Engineer: A phenylalanine stands out among the aspartate-rich loops of this site. The target is the NADH:ubiquinone oxidoreductase intermediate-associated protein 30 domain-containing protein from Betaproteobacteria.

Its sequence is: MTAPEAPSPATPETLAVPTLLFEFANPVAVAAWRAIDDRVMGGVSRSTLRHDPAGHAVFEGTVSLERHGGFASVRSSPGERGLPGAAACLLEVRGDKKQFKLSLLTDDGFDSLNYQAGFAPAGSDWQTLRLPLADFRASFRGHEIADAPPLDPARIRQVGLMIAARQAGPFALDIRRIGLA

The starting design, a helical minibinder of 93 residues, is: SEEERLEIIRELKAKIEFARKVLEKVPSLKKDSRELIELIIKVIQELLEEFEKGEGEEDDDRSLKKFFELFFGSPRLQKKYPEVGRLYREFKQ

Structure prediction before any mutation:
């Protein structure tokens, strides 16, 4: 039985249905995304978000530590991506067990505050990961900003994916969807 | 507009001057704070160059302005370094 919509005090836990930000079964969904790699710091890492005919996106590339590098990222174009009252981001992913970050930005600029939370796929099977929005930490070009306001889910404008922490070498992360709940 | 672009350039230059003054006037800044302020200066310089070439994006200026105010207006930073607070209040006048 599907859980009912959550009335107030006597209701069992309600299953959350995400509001989708990106559904990568649609091949045009990746067109809004572009690479933002450590080339801005002089590095040589490379990445892309491509569509796979099997109906998902692939965040893939190579991280290089040369020339002060060590990260690769992709980021969506700005848009109306907020959901007032959202508590979590939901990701359906599989692939490398490397550590990735989901980025959420509340401005349209390149050097906005970047609210990030880490995740790692458990393996090659599809899984949905729940990233509580309260766990996101604000950063500016990799420096944590402790006094930043909490992420306001109503004001989300950009979404990104990042690999960092000096995880040199090739990587791939399959992603079916990104949503808020 | 060209008028808005020139005002942004003036404001970016003023922000660079302020941030450099903080580095000069507050020798007690710890290494991490000093490095972050130096990074802020570099980001402002990069954005200034874009606006001087007519390639600047107003969204980037707005995002920088918001971060600059968050960082230098931080109560935690100003409690730790009261002279930064004094300099920032002067800058905002």
């Amino acid at each position: 039985m599907t859980a009912p919509e959550a009335p107030s005090p006597a209701t069992p836990e309600t299953l959350a249905v995400p509001t989708l930000l990106f559904e990568f079964a649609n091949p045009v969904a990746v067109a809004a995304w572009r690479a933002i790699d450590d080339r801005v710091m002089g590095g040589v890492s490379r990445s892309t978000l491509r569509h796979d005919p099997a109906g998902h996106a692939v965040f893939e590339g190579t991280v290089s530590l040369e020339r002060h590098g060590g990260f690769a990222s992709v980021r969506s174009s700005p848009g109306e991506r907020g959901l007032p009252g959202a508590a979590a981001c939901l990701l359906e992913v599989r692939g490398d067990k490397k550590q990735f970050k989901l980025s959420l930005l509340t401005d349209d600029g390149f050097d906005s505050l970047n609210y990030q939370a880490g995740f790692a796929p458990a393996g090659s099977d599809w899984q949905t990961l729940r990233l509580p929005l309260a766990d996101f930490r604000a950063s500016f070009r990799g420096h944590e900003i402790a006094d930043a306001p909490p992420l306001d889910p109503a004001r989300i404008r950009q979404v990104g994916l990042m690999i960092a922490a000096r995880q040199a070498g090739p990587f791939a992360l399959d992603i079916r969807r990104i949503g808020l709940a | 507009s060209e008028e808005e672009r020139l005002e942004i350039i003036r404001e970016l230059k003023a922000k660079i001057e302020f941030a450099r003054k903080v580095l000069e006037k507050v020798p007690s800044l710890k290494k991490d704070s000093r490095e972050l302020i130096e990074l802020i200066i570099k980001v402002i310089q990069e954005l200034l160059e874009e606006f001087e070439k007519g390639e600047g994006e107003e969204d980037d200026d707005r995002s920088l302005k918001k971060f600059f105010e968050l960082f230098f207006g931080s109560p935690r930073l100003q409690k730790k370094y009261p002279e930064v607070g004094r300099l920032y209040r002067e800058f905002k006048q």

Analyst: Every structure and binding outcome here is a computer prediction, not a measurement. Each mutant is built on and compared with the current lead, initially the starting design. Mutations are always in the binder.

Engineer: Does p.Asp60Tyr help or hurt?

Analyst: It hurts predicted binding badly. Asp60, on helix 3, hydrogen-bonds to the backbone of the target's Phe110, and with tyrosine no reliable binding pose emerges. A small carboxylate suits a backbone amide, and a bulky ring probably cannot reproduce that geometry.

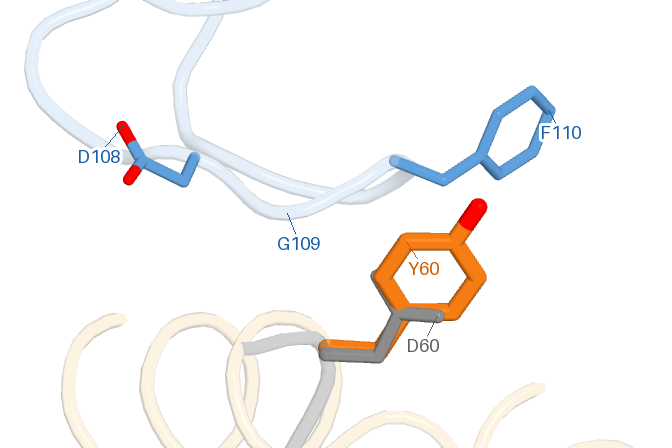
The p.Asp60Tyr mutant is laid onto the lead's pose, with the old side chain gray, the new one orange, and target residues Asp108, Gly109 and Phe110 blue. These views use one predicted model apiece and draw its polar contacts as dashes; the discussion ignores those that don't recur across predictions.

Engineer: Could p.Lys66Val give the binder a tighter hold on the target?

Analyst: No, a looser hold is predicted. Lys66, on helix 3, rests against the target's Asp107 but also lies near its positively charged Arg155. Valine removes that like-charge pairing, yet the binder's placement becomes uncertain. A greasy, branched side chain may suit neither this polar patch nor the helix.

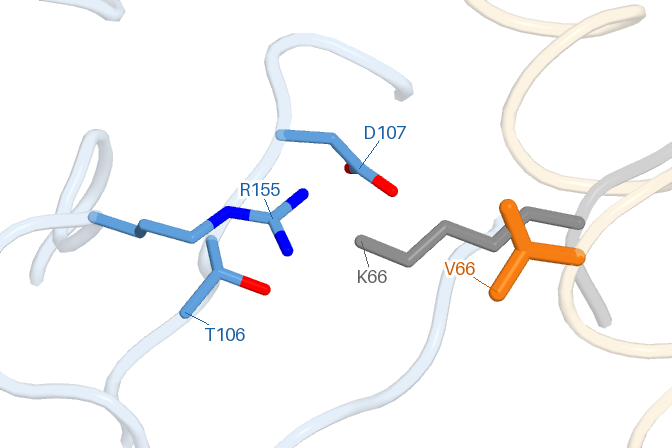
The p.Lys66Val site is shown with target residues Thr106, Asp107 and Arg155.

Engineer: Suppose p.Phe67Tyr and p.Leu70Ile are introduced together. What happens to binding?

Analyst: It is expected to weaken. On helix 3, Phe67 lies against the target's Leu113, Phe140 and Ile145, and Leu70 against its Leu113, Ala148 and Pro149. The mutant has no dependable docking position. The added hydroxyl or the altered branching could upset this hydrophobic fit, but their effects cannot be separated.

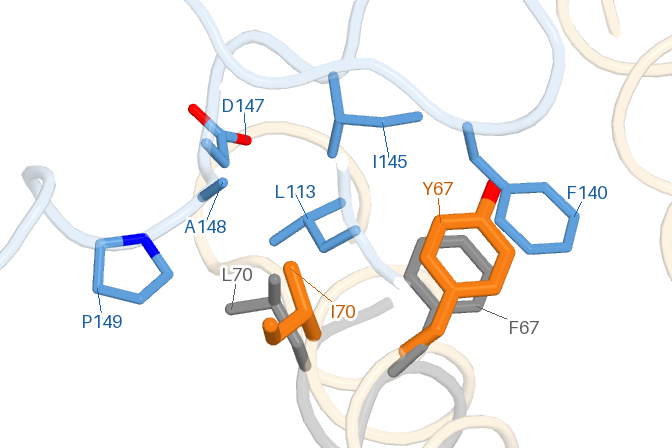
Both p.Phe67Tyr and p.Leu70Ile appear with target residues including Leu113, Phe140, Ile145 and Pro149.

Engineer: Would p.Ile40Arg disrupt binding to the target?

Analyst: Yes, modelled binding is severely disrupted. Ile40, on helix 2, only grazes the target's Phe140, yet arginine leaves no convincing complex. So slight a contact hardly explains the drop, though a long cation may fit poorly near the target's Phe140 and Arg141.

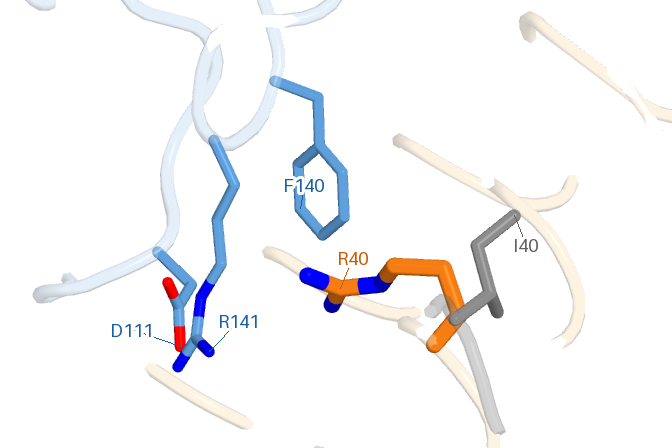
The p.Ile40Arg mutant is laid onto the lead's pose beside target residues Asp111, Phe140 and Arg141.

Engineer: Will p.Lys66Asn let the binder engage the target more strongly?

Analyst: Yes, more strongly in the prediction, and this becomes the current lead. Asparagine only brushes the target's Asp107 and brings no positive charge near its Arg155. Since valine also removes the charge and fares worse, the benefit probably depends on staying polar as well.

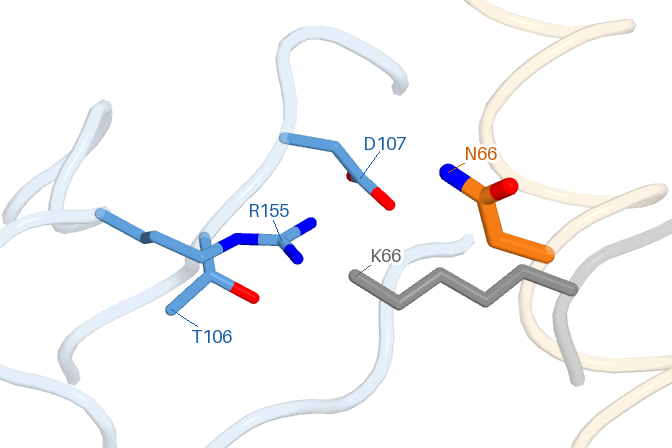
The p.Lys66Asn site is shown with target residues Thr106, Asp107 and Arg155.

Engineer: Should p.Phe67Leu be avoided?

Analyst: Not necessarily; it is predicted to be about neutral, and the lead keeps Phe67. Leucine still meets the target's Leu113 and Phe140 but misses Ile145, which the binder's Leu70 picks up. The binder's Asn66 gains a hydrogen bond, while its Val43 and Ser74 lose contacts. These shifts may roughly cancel.

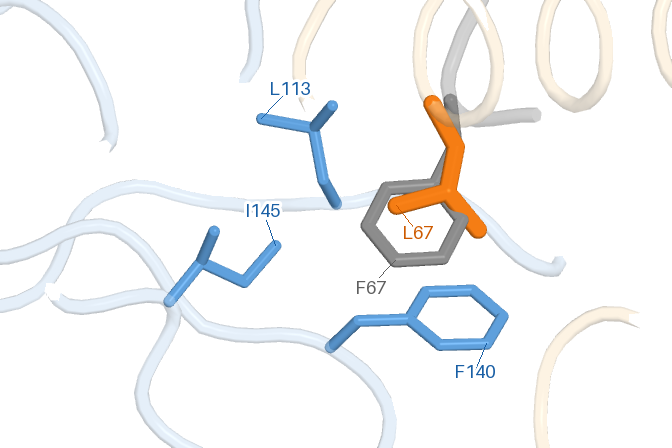
The p.Phe67Leu site is shown with target residues Leu113, Phe140 and Ile145.

Engineer: Does p.Asp59Lys help or hurt?

Analyst: It helps predicted binding and joins p.Lys66Asn in the current lead. Asp59, on helix 3, puts a negative charge against the target's Asp108. Lysine keeps the contact with the opposite charge, and the relief from repulsion plausibly outweighs a lost hydrogen bond between the binder's Ser63 and the target's Ser112.

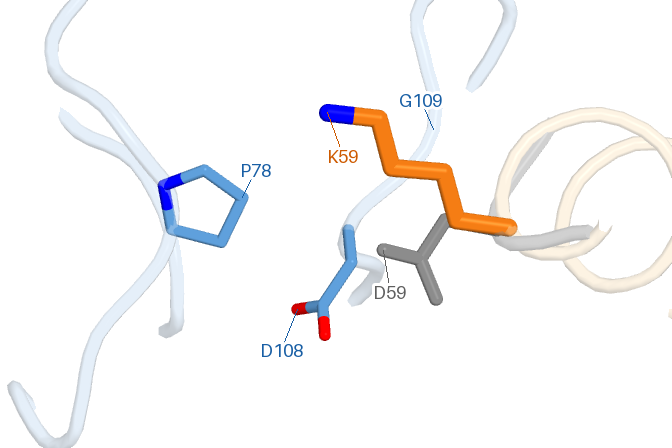
The p.Asp59Lys site is shown with target residues Pro78, Asp108 and Gly109.

Engineer: Could p.Arg76Tyr tighten the binder's hold?

Analyst: No, the computed hold is far looser. Arg76, on helix 4, leans on the target's Asp147 and forms a salt bridge with it. With tyrosine, the binder cannot be placed with confidence. A rigid, neutral ring may be a poor substitute for a flexible cation beside that acid.

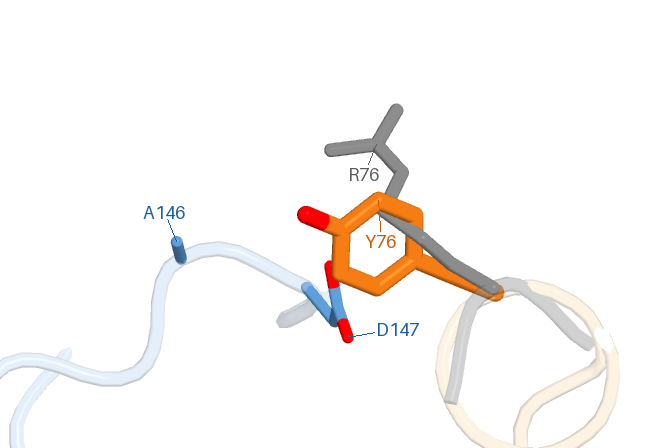
The p.Arg76Tyr mutant is laid onto the lead's pose beside target residues Ala146 and Asp147.

Engineer: Suppose p.Ser63Asp goes into the binder. What happens to its binding?

Analyst: It is predicted to weaken sharply. Ser63, on helix 3, nestles against the target's Gly109 and hydrogen-bonds to its backbone, whereas aspartate yields no trustworthy pose. It likely pushes a larger, negative group into a target loop already carrying Asp107, Asp108 and Asp111.

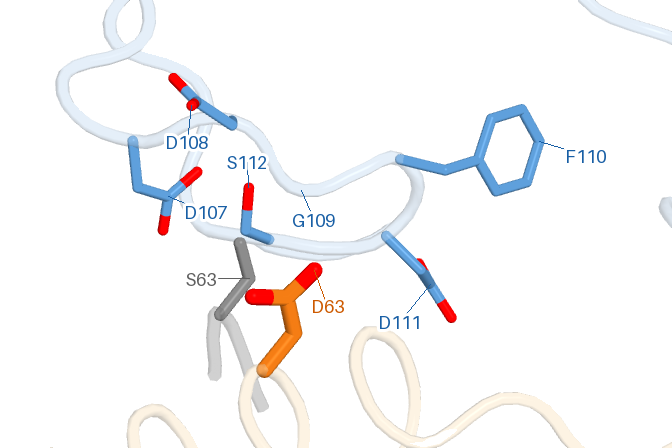
The p.Ser63Asp site is shown with target residues Asp107 through Ser112.

Engineer: Would p.Leu77Asn disrupt binding?

Analyst: Yes, predicted binding falls. At this helix 4 position, leucine and asparagine alike merely skim the target's Asp147. The binder's Ser74 loses its hydrogen bond to that aspartate, while its Ser63 regains the bond to the target's Ser112. That trade does not clearly explain the result.

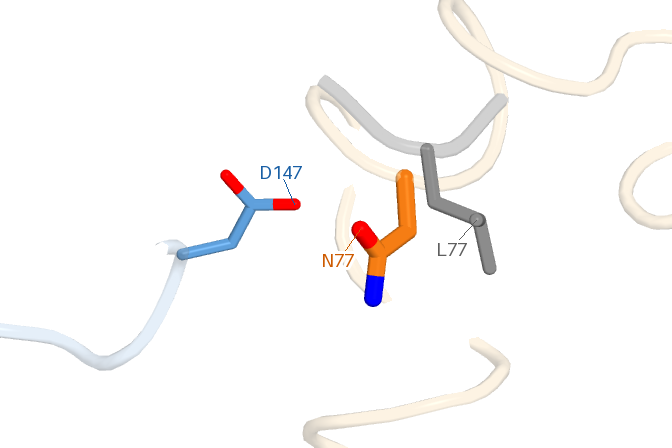
The p.Leu77Asn site is shown with target residue Asp147.

Engineer: Will p.Leu36Met with p.Asp61Ala let the binder engage more strongly?

Analyst: Yes, more strongly as modelled, and both enter the current lead. On helix 2, Leu36 touches the target's Ile145 in the preceding lead, while methionine reaches His143 too. Position 61 makes no lasting target contact either way, though alanine generally favors helices. Either mutation could be responsible, and the gain comes despite the binder's Arg76 losing its salt bridge.

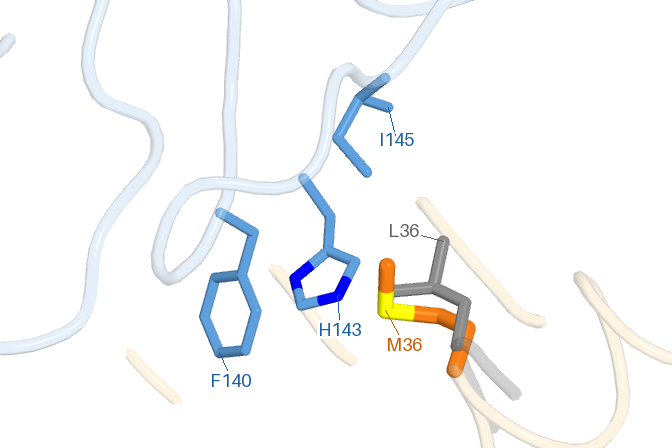
The p.Leu36Met site is shown with target residues Phe140, His143 and Ile145.

Engineer: Should the pairing of p.Lys59Glu and p.Phe67Ala be avoided?

Analyst: Yes, computed binding drops steeply. Glutamate still touches the target's Asp108, putting acid beside acid again. Alanine keeps the target's Phe140 but gives up Leu113 and Ile145. Other contacts shuffle, including the return of the binder's Arg76 salt bridge. Repulsion and lost hydrophobic packing are both plausible causes, and neither is isolated.

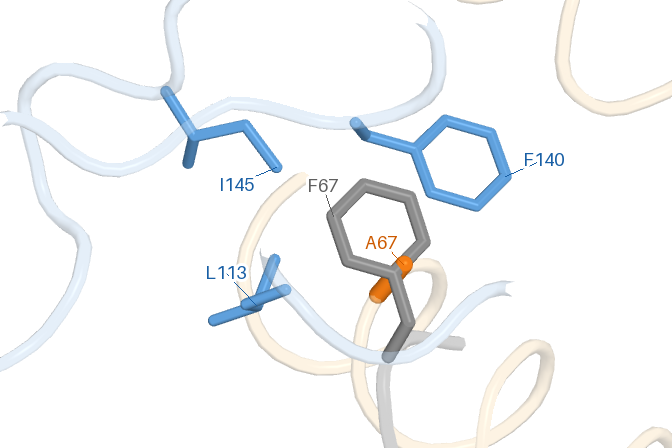
The p.Phe67Ala site is shown with target residues Leu113, Phe140 and Ile145.

Engineer: Does p.Val43Lys help or hurt?

Analyst: It hurts greatly, according to the prediction. Val43, on helix 2, tucks against the target's Asp111, Phe140 and Arg141, and lysine leaves the bound arrangement unresolved. Despite the nearby acid, it is probably too long for the space and may repel Arg141.

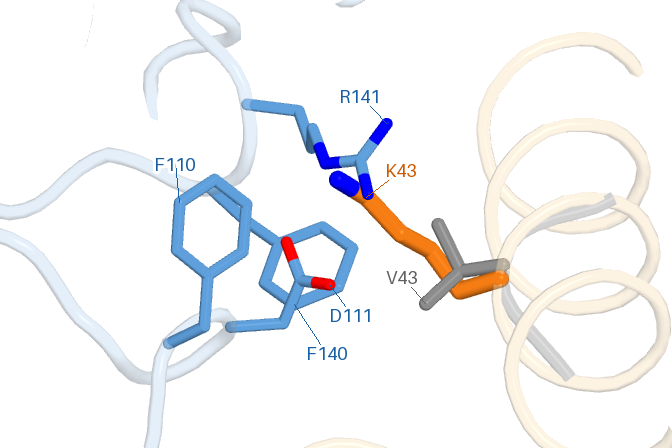
The p.Val43Lys mutant is laid onto the lead's pose beside target residues Phe110, Asp111, Phe140 and Arg141.

Engineer: Could p.Lys21Glu plus p.Lys30Glu give a tighter hold?

Analyst: No, the predicted hold stays similar, so neither is kept. Position 21 on helix 1 and position 30 in a loop have no persistent target contact with either charge, which probably explains their tolerance. The binder's Arg76 salt bridge reappears without evident benefit.

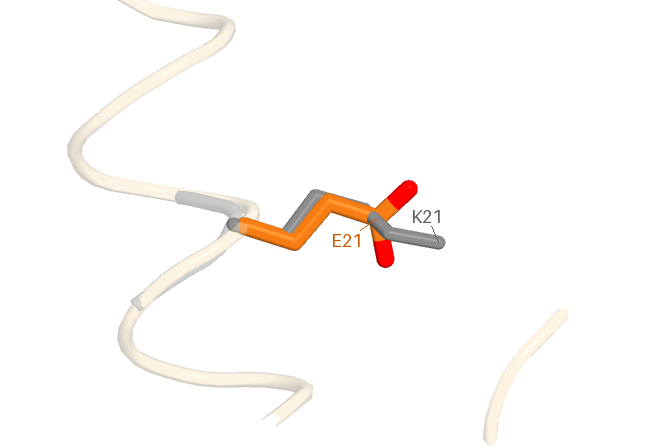
The p.Lys21Glu site is shown, with no target residue close enough to draw.

Engineer: Suppose p.Phe67Tyr is combined with p.Leu70Ala. What happens to binding?

Analyst: It is expected to weaken greatly. Tyrosine retains the target's Leu113 and Phe140 but loses Ile145. Alanine scarcely reaches the target's Pro149, where leucine covers both that proline and Leu113. Thinner hydrophobic packing is a likely cause, but tyrosine never appears alone, so its share is unknown.

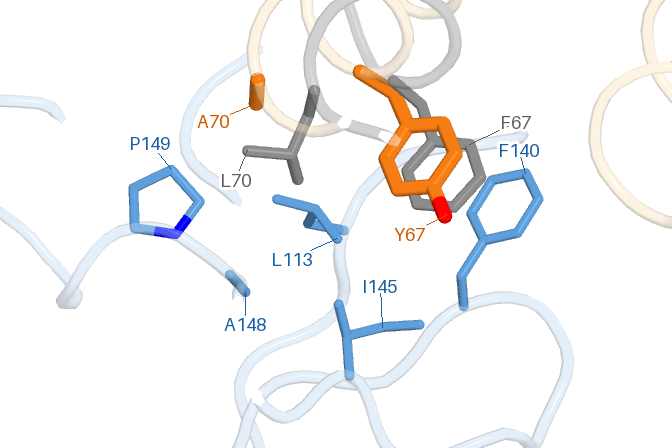
Both p.Phe67Tyr and p.Leu70Ala appear with target residues Leu113, Phe140, Ile145, Ala148 and Pro149.

Engineer: Which design ranks highest overall?

Analyst: The one carrying p.Leu36Met, p.Asp59Lys, p.Asp61Ala and p.Lys66Asn. Its predicted binding is far better than the starting design's, and its interface is modelled with confidence.

Its sequence is: SEEERLEIIRELKAKIEFARKVLEKVPSLKKDSREMIELIIKVIQELLEEFEKGEGEEKDARSLKNFFELFFGSPRLQKKYPEVGRLYREFKQ

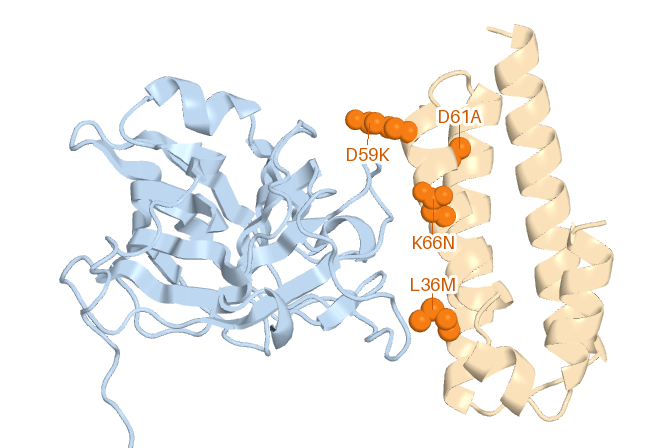
The whole final complex shows the target in pale blue and the binder in pale orange, with side chains that differ from the start as orange spheres.

Engineer: What does this target want from a binder?

Analyst: The predictions favor a hydrophobic center against the target's Leu113, Phe140 and Ile145. In the binder, that means phenylalanine or leucine at 67, leucine at 70 and compact valine at 43, with Met36 and Leu39 extending the surface to the target's His143. The evidence for positions 36 and 70 comes only from paired mutations.

Along the target's acidic loop, they favor Lys59 beside its Asp108 and neutral, polar Asn66, which hydrogen-bonds to its Asp107 in the final design. The binder's short Asp60 and Ser63 bond to that loop's backbone. At the edges, the binder's Glu46 pairs with the target's Arg141 and its Ser74 with Asp147, although neither is varied, nor is Leu39. Binder residues Arg76 and Leu77 are also worth keeping, even though the arginine's salt bridge looks dispensable.

The predictions disfavor acids at binder positions 59 and 63, long cations at 40 and 43, tyrosine at 60 or 76, valine at 66, and combinations that shrink 67 or 70 to alanine.